An arginine in a loop was the most distinctive residue of this site, offering a binder both a positive charge and a long stalk to lie against. It belonged to a cell wall hydrolase from Menderavirus, of which this sequence may be one domain.

Target: MFMNKIILMIGLTFPSVMGVSTPEPLPEMPVAIEEAYSEKDVDCLARNIYFEASGESFTGKLSAGFVAFNRSEAKAFPNTICEVVYQKSRGVCQFSWVCQRKNHVPMLRNPMDHQAWEESKWAAIQILEGSAKDPTHGALFYHTVAVNPVWNRKMTQTALIGTHRFFK

Starting minibinder, 77 residues: MKLLENGNFTKEQQEIIDFARAHLSGKKTEEDMDEYVKELGEDGIKALFDRISDNEDLDEETEEVKIVLFRMVFGLQ

Modelled complex:
Amino acid sequence: MFMNKIILMIGLTFPSVMGVSTPEPLPEMPVAIEEAYSEKDVDCLARNIYFEASGESFTGKLSAGFVAFNRSEAKAFPNTICEVVYQKSRGVCQFSWVCQRKNHVPMLRNPMDHQAWEESKWAAIQILEGSAKDPTHGALFYHTVAVNPVWNRKMTQTALIGTHRFFK
Amino acid sequence: MKLLENGNFTKEQQEIIDFARAHLSGKKTEEDMDEYVKELGEDGIKALFDRISDNEDLDEETEEVKIVLFRMVFGLQ
């Protein structure tokens, strides 16, 4: 109730005033939103989830997204989602779809593509707002079960989800 | 375990550790890391990674160095 006109209440003792909201200006936007995540963070993360895990279960999508998120929180990696997703090392993209595709926009040609994209966006939002639990338990790396890189014996496997083993 | 303080590292291994610390602190960029690996080659970095990885109960700084070495050698995913 923002009513300067009504309020003769300044002179009143106020104990019984219903929870008067002073007419404080609405908070200028959402500083909290800017501090938590941005639309660009959601878009970069959702694209990575989509291209890495479009055929995986929702838990598989969360898992792919958490690897990129966990990297963005670790000192050894860039500290923004988009930098992590598009990172190259020695000319090699950290997520192969980035190098393999000319067009980084999801191409939604059928209902399954639309569903995978919506799930990827939802997974990204849940990760960034902190409402999802990390199924990978802090993983920074993963590989498909179809390969057996020698390095996996030197890292701690933290999860097996879908077709991927996760490591930290 | 404070392997980085108590280990008997060679001069070359210590230089690699010092580089990894500089990267963790922001003094060396991603481009610096790519150039460093290109100039040094992977073999010494991989040997150091393997040596550190064969230890248990690494302290946090040593774990962070291990991750940088992993990125230098395996570069991926």
């Amino acid at each position: 109730m923002f009513m300067n006109k009504i309020i003769l209440m300044i002179g009143l003792t106020f104990p019984s005033v219903m929870g008067v909201s002073t007419p404080e200006p609405l908070p200028e936007m959402p500083v909290a939103i800017e501090e938590a995540y941005s639309e660009k963070d959601v878009d970069c993360l959702a694209r990575n989830i989509y291209f890495e895990a479009s055929g995986e279960s929702f838990t598989g999508k969360l898992s792919a997204g958490f690897v990129a998120f966990n990297r963005s929180e670790a000192k050894a990696f860039p500290n923004t989602i988009c930098e992590v997703v598009y990172q190259k090392s020695r000319g090699v993209c950290q997520f192969s779809w980035v190098c393999q595709r000319k067009n980084h926009v999801p191409m939604l040609r059928n209902p399954m593509d639309h569903q995978a994209w919506e799930e990827s966006k939802w997974a990204a939002i849940q990760i960034l707002e902190g409402s999802a639990k990390d199924p990978t338990h802090g993983a920074l790396f993963y590989h498909t079960v179809a390969v057996n890189p020698v390095w996996n014996r030197k890292m701690t496997q933290t999860a097996l989800i879908g077709t991927h083993r996760f490591f930290k | 375990m404070k392997l980085l303080e108590n280990g008997n590292f060679t001069k070359e291994q210590q230089e690699i550790i010092d580089f990894a610390r500089a990267h963790l602190s922001g003094k060396k960029t991603e481009e610096d890391m790519d150039e460093y690996v290109k100039e040094l080659g992977e073999d010494g970095i991989k040997a150091l990674f393997d040596r550190i990885s064969d230890n248990e109960d690494l302290d946090e700084e040593t774990e962070e160095v291990k991750i940088v070495l992993f990125r230098m050698v395996f570069g991926l995913q």

All structures and binding effects here were model predictions, and experiments might show otherwise.

In the starting complex, binder helices 2, 3 and 4 gathered around that arginine, Arg90. Helices 3 and 4 also met the target's Lys154 and nearby hydrophobic residues. Each candidate was a single mutation of the running best, initially the starting design.

## Candidate 1: p.Phe70Pro

Phe70, in binder helix 4, rested against the target's Phe141, Trp151 and Met155. With proline there, predicted affinity fell sharply. No reliable pose emerged, so the new contacts could not be read. Proline removed a large aromatic surface and lacked the amide hydrogen a helix needs, and either loss could have been responsible.

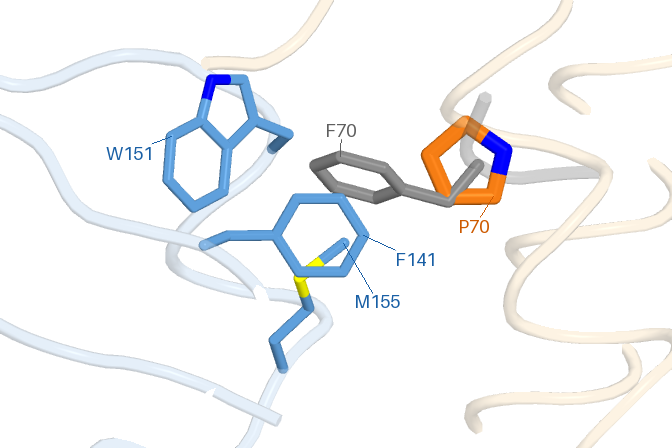
Binder mutation p.Phe70Pro beside Phe141, Trp151 and Met155, with the old side chain gray, the new one orange and target residues blue. These views use one predicted model apiece and draw its polar contacts as dashes; a bond that most other predictions lack is treated as absent in the text.

## Candidate 2: p.Glu42Lys

Glu42, in binder helix 3, formed a salt bridge with the target's Arg90. Reversing its charge left predicted affinity about level, and the mutation was not kept. Lys42 put a like charge near Arg90, but the binder's Asp34 gained a salt bridge to that arginine and the binder's Arg71 a backbone hydrogen bond. These probably compensated.

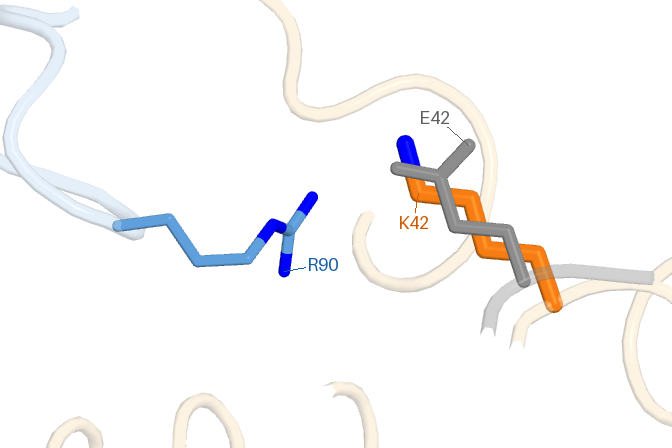
Mutation p.Glu42Lys near the target's Arg90.

## Candidate 3: p.Val73Arg

The backbone of Val73, in binder helix 4, hydrogen-bonded to the target's Arg90. The arginine variant scored below the running best. Arg73 only grazed Arg90, and the bond was gone. A long, positive side chain may have disturbed the backbone's approach to a residue of the same charge.

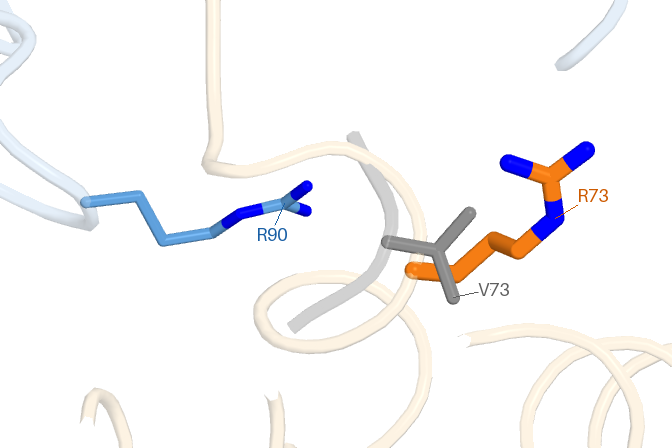
Mutation p.Val73Arg with the target's Arg90.

## Candidate 4: p.Arg71Met

The binder's Arg71, in helix 4, lay against the target's Phe77 and hydrogen-bonded to Ser89 and the Ala76 backbone. Methionine was neither favored nor disfavored by the calculation and was set aside. It retained only the Phe77 contact, suggesting that the two hydrogen bonds added little net benefit.

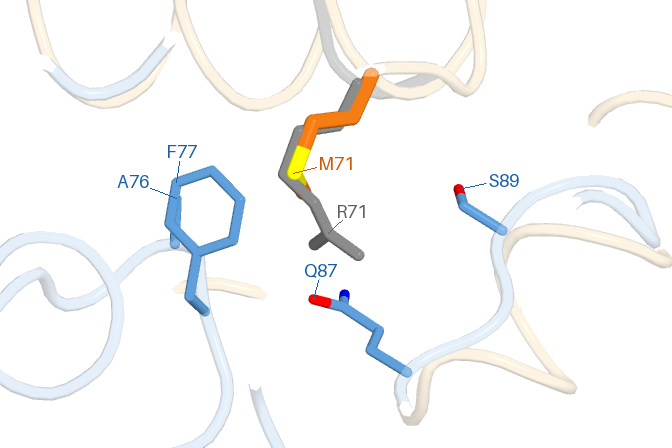
Mutation p.Arg71Met among the target's Ala76, Phe77, Gln87 and Ser89.

## Candidate 5: p.Gln77Tyr

Gln77, the binder's last residue, made a backbone hydrogen bond to the target's Arg71. Tyrosine scored about even with the running best, which stood. The new ring leaned on the target's Trp151 while the bond disappeared, plausibly an equal trade.

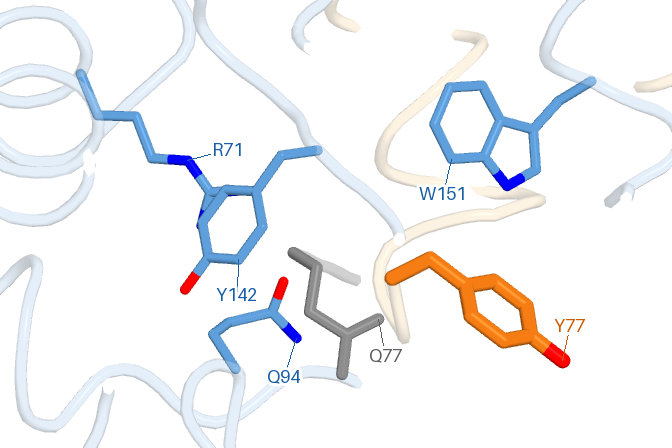
Mutation p.Gln77Tyr with the target's Arg71, Gln94, Tyr142 and Trp151.

## Candidate 6: p.Glu30Ala

In binder helix 2, Glu30 hydrogen-bonded to the target's Gln87. Predicted affinity fell when it became alanine. Ala30 had no lasting contact with the target, and a new contact between the binder's Arg71 and the target's Ala76 evidently did not make up for that. The position seemed to need a polar side chain with reach.

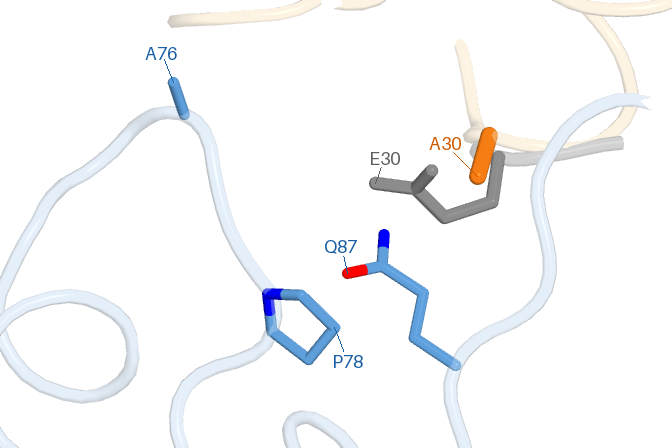
Mutation p.Glu30Ala near the target's Ala76, Pro78 and Gln87.

## Candidate 7: p.Gly75Pro

Gly75, in the binder's C-terminal loop, only brushed the target's Arg90 and Gln94. The calculation favored proline, and this candidate became the running best. Pro75 nestled against Ser89, Arg90 and Val92, and its backbone hydrogen-bonded to Gln94. The ring probably supplied contact surface that glycine lacked, and it may also have steadied the loop.

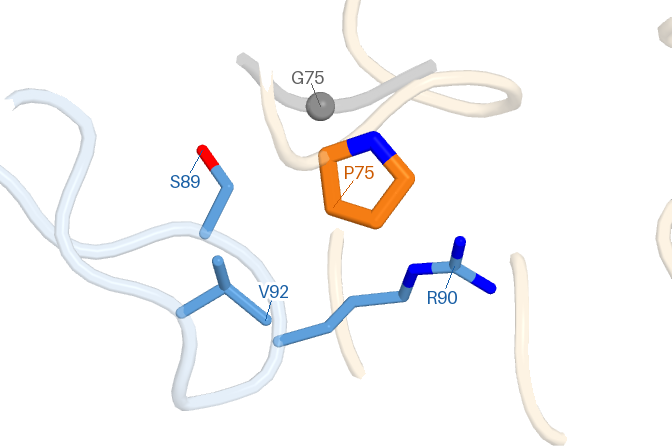
Mutation p.Gly75Pro beside the target's Ser89, Arg90 and Val92.

## Candidate 8: p.Arg71His

In the Pro75 design, the binder's Arg71 still touched the target's Phe77 and bonded to Ser89 and the Ala76 backbone. Histidine scored far below the running best. It kept only the Phe77 contact, just as methionine had without penalty in the earlier background, so the contacts did not explain the drop. Perhaps a short, rigid ring fitted less well than a flexible chain.

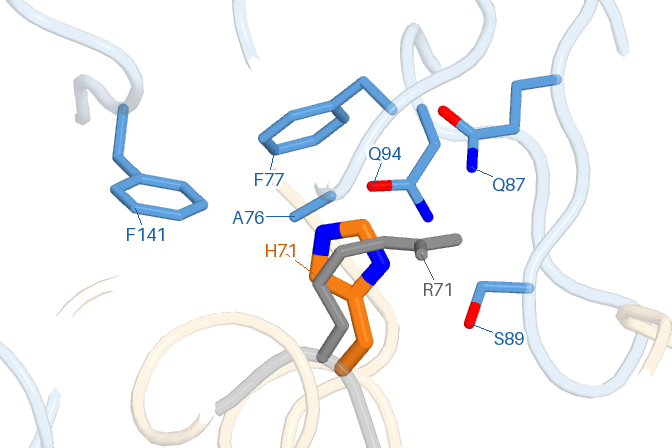
Mutation p.Arg71His among the target's Ala76, Phe77, Gln87, Ser89, Gln94 and Phe141.

## Candidate 9: p.Glu30Gln

The binder's Glu30 now made only glancing contact with the target's Gln87 and Ser89. With glutamine, predicted affinity rose, and the mutation was carried forward alongside Pro75. Gln30 hydrogen-bonded to both residues and packed against Ser89, while the binder's Arg71 gave up its own Ser89 bond. An amide can both donate and accept hydrogen bonds, which likely suited these neutral partners better than a carboxylate.

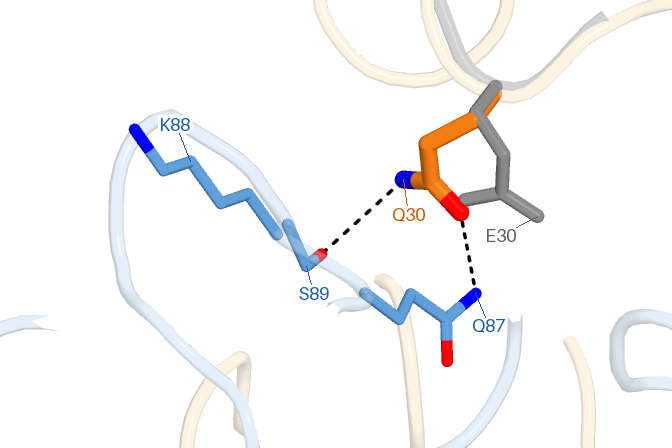
Mutation p.Glu30Gln with the target's Gln87, Lys88 and Ser89.

## Candidate 10: p.Pro75Gly

The binder's Pro75 sat against the target's Ser89 and Arg90, with a backbone bond to Gln94. Restoring glycine was disfavored by the calculation. Gly75 scarcely reached Ser89 and Gln94, although the binder's Val73 regained its backbone bond to Arg90. The advantage of proline over glycine thus held with Gln30 present, presumably because the ring filled space against the target loop.

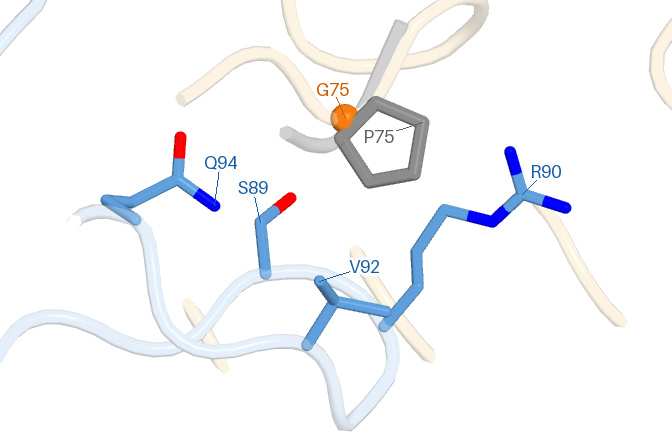
Mutation p.Pro75Gly beside the target's Ser89, Arg90, Val92 and Gln94.

## Candidate 11: p.Phe49Tyr

Phe49, in binder helix 3, contacted the target's Lys154 and Met155. Adding a hydroxyl gave a candidate that scored below the running best. Tyr49 touched Lys154 alone, and the binder's Lys66 lost its hydrogen bond to the Lys154 backbone. The hydroxyl may have been too bulky or too polar for this spot.

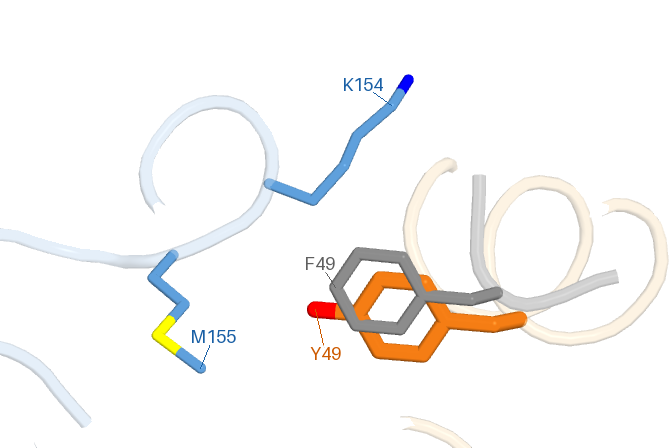
Mutation p.Phe49Tyr against the target's Lys154 and Met155.

## Candidate 12: p.Asp34Asn

Asp34, in binder helix 2, lay along the target's Arg90 and hydrogen-bonded to its backbone. Predicted affinity fell with asparagine. Asn34 preserved both contacts, though the binder's Gln30 no longer packed against the target's Ser89. Negative charge near Arg90 may have helped even without a salt bridge, but the contacts left the cause uncertain.

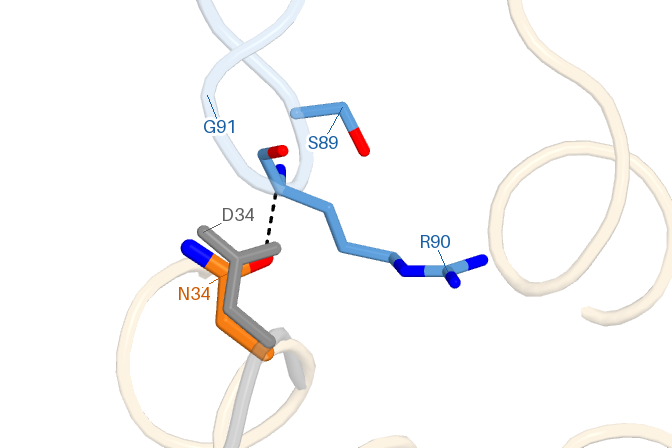
Mutation p.Asp34Asn near the target's Ser89, Arg90 and Gly91.

## Candidate 13: p.Ser53Asp

Ser53, in binder helix 3, was tucked against the target's Lys154. The calculation strongly disfavored aspartate. Asp53 hardly met the lysine, which lost its salt bridge to the binder's Asp54 and its backbone bond to the binder's Lys66. The binder's Phe49 also parted from Met155.

In exchange, the binder's Asp50 paired with Lys154, and its Gln77 reached the target's Glu52 and Tyr142. An acid beside a lysine looked attractive on paper, yet it apparently displaced a better arrangement.

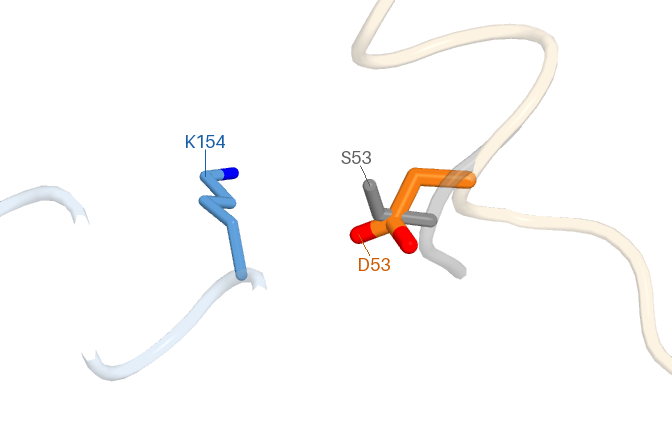
Mutation p.Ser53Asp beside the target's Lys154.

## Candidate 14: p.Leu76Gly

Leu76, in the binder's terminal loop, leaned on the target's Gln94. The glycine variant scored above the running best and replaced it, retaining Gln30 and Pro75. Gly76 only skimmed Val92, Cys93 and Gln94, but the neighboring binder residue Gln77 gained packing against the target's Trp151. Less bulk and a freer backbone may have let the chain end settle there.

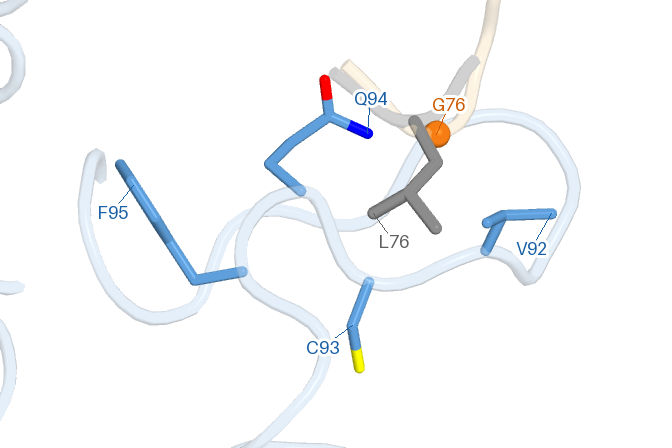
Mutation p.Leu76Gly with the target's Val92, Cys93, Gln94 and Phe95.

## Candidate 15: p.Ser53Lys

The binder's Ser53 still rested on the target's Lys154. When lysine took its place, predicted affinity fell. Lys53 kept that contact, but the Asp54 salt bridge and Lys66 hydrogen bond to Lys154 vanished again. The binder's Phe74 shifted from Val150 to Lys154, and its Gln77 met Phe141. Since both charges broke the same bonds, serine's small size or neutrality probably mattered.

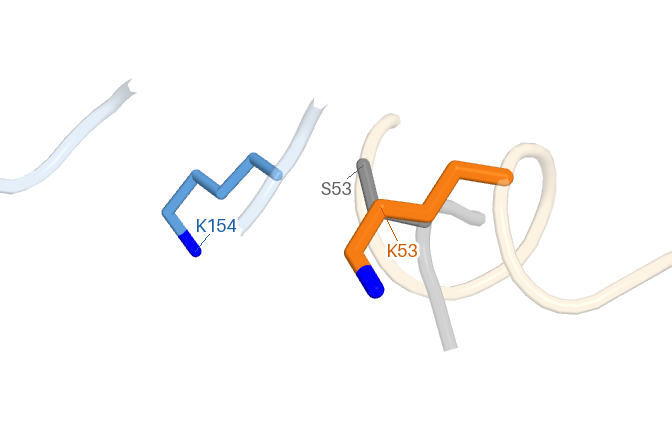
Mutation p.Ser53Lys next to the target's Lys154.

## Candidate 16: p.Pro75Leu

Here the binder's Pro75 contacted the target's Ser89, Arg90 and Val92 and made its backbone bond to Gln94. Leucine left predicted affinity essentially unchanged, so proline stayed. Leu75 covered the same three residues without the bond. Elsewhere, the binder's Lys38 gained contact with Arg90, while its Gln30 and Phe74 lost packing on Ser89 and Val150, respectively. Nonpolar bulk, more than proline's rigidity, appeared to be what glycine had lacked.

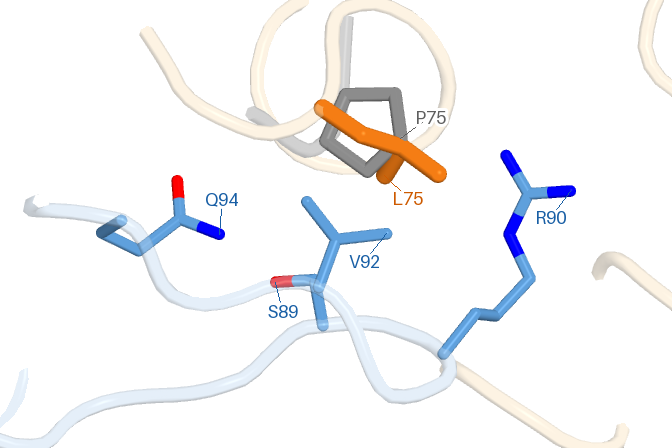
Mutation p.Pro75Leu beside the target's Ser89, Arg90, Val92 and Gln94.

## Candidate 17: p.Arg71Glu

The binder's Arg71 retained its contact with the target's Phe77 and its bond to the Ala76 backbone. Glutamate scored about the same as the running best and was not adopted. Glu71 still lay against Phe77 and bonded to the target's Gln87 instead, while the backbone bond to Gln94 passed from the binder's Pro75 to Gly76. Arginine, methionine and glutamate performed alike where histidine had not, suggesting that a flexible stalk counted for more than charge.

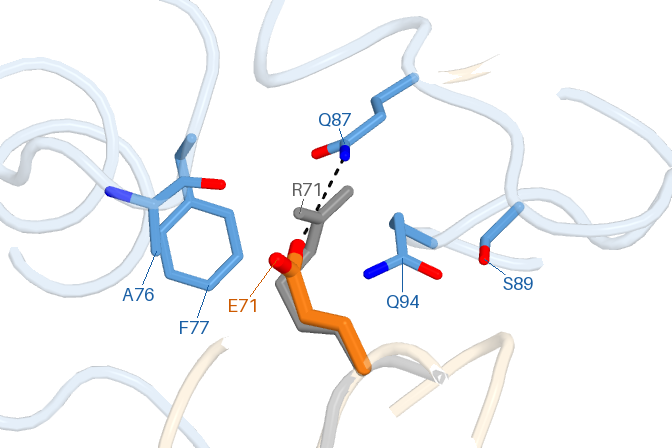
Mutation p.Arg71Glu among the target's Ala76, Phe77, Gln87, Ser89 and Gln94.

## The resulting design

The overall best was candidate 14, which combined p.Glu30Gln, p.Gly75Pro and p.Leu76Gly. It scored far above the starting design, with a confidently predicted interface.

Final sequence: MKLLENGNFTKEQQEIIDFARAHLSGKKTQEDMDEYVKELGEDGIKALFDRISDNEDLDEETEEVKIVLFRMVFPGQ

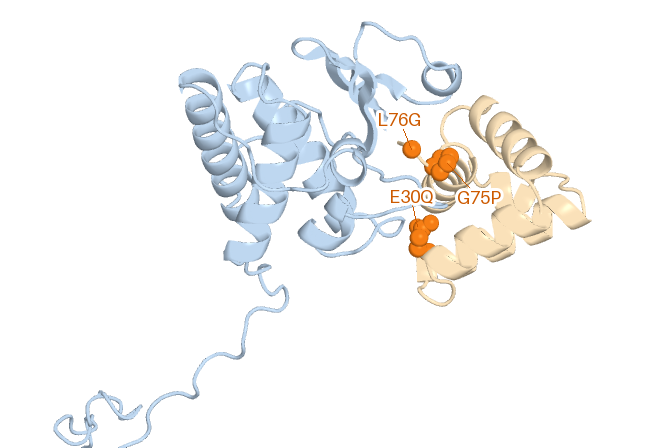
The final complex, with the target pale blue, the binder pale orange and side chains that differ from the start as orange spheres.

## What the predictions favored

Along the target loop from Gln87 to Gln94, the predictions favored glutamine at binder position 30, aspartate over asparagine at 34, and proline or leucine at 75. Glycine was preferred to leucine at 76. The binder's Val37 and Glu42 also met Arg90, although the latter's salt bridge appeared replaceable.

On the target's hydrophobic surface, the binder's Phe70 covered Phe141, Trp151 and Met155, flanked by Ile67 and Phe74, which were never varied. Against the target's Phe77, position 71 accepted flexible side chains of differing charge. Around Lys154, the calculations preferred phenylalanine at 49 and a small, neutral serine at 53, with the binder's Asp54 and Lys66 bonds intact.

The choices predicted to weaken binding most were proline at 70, histidine at 71 and aspartate at 53. Alanine at 30, asparagine at 34, tyrosine at 49, lysine at 53, arginine at 73 and glycine at 75 were also disfavored.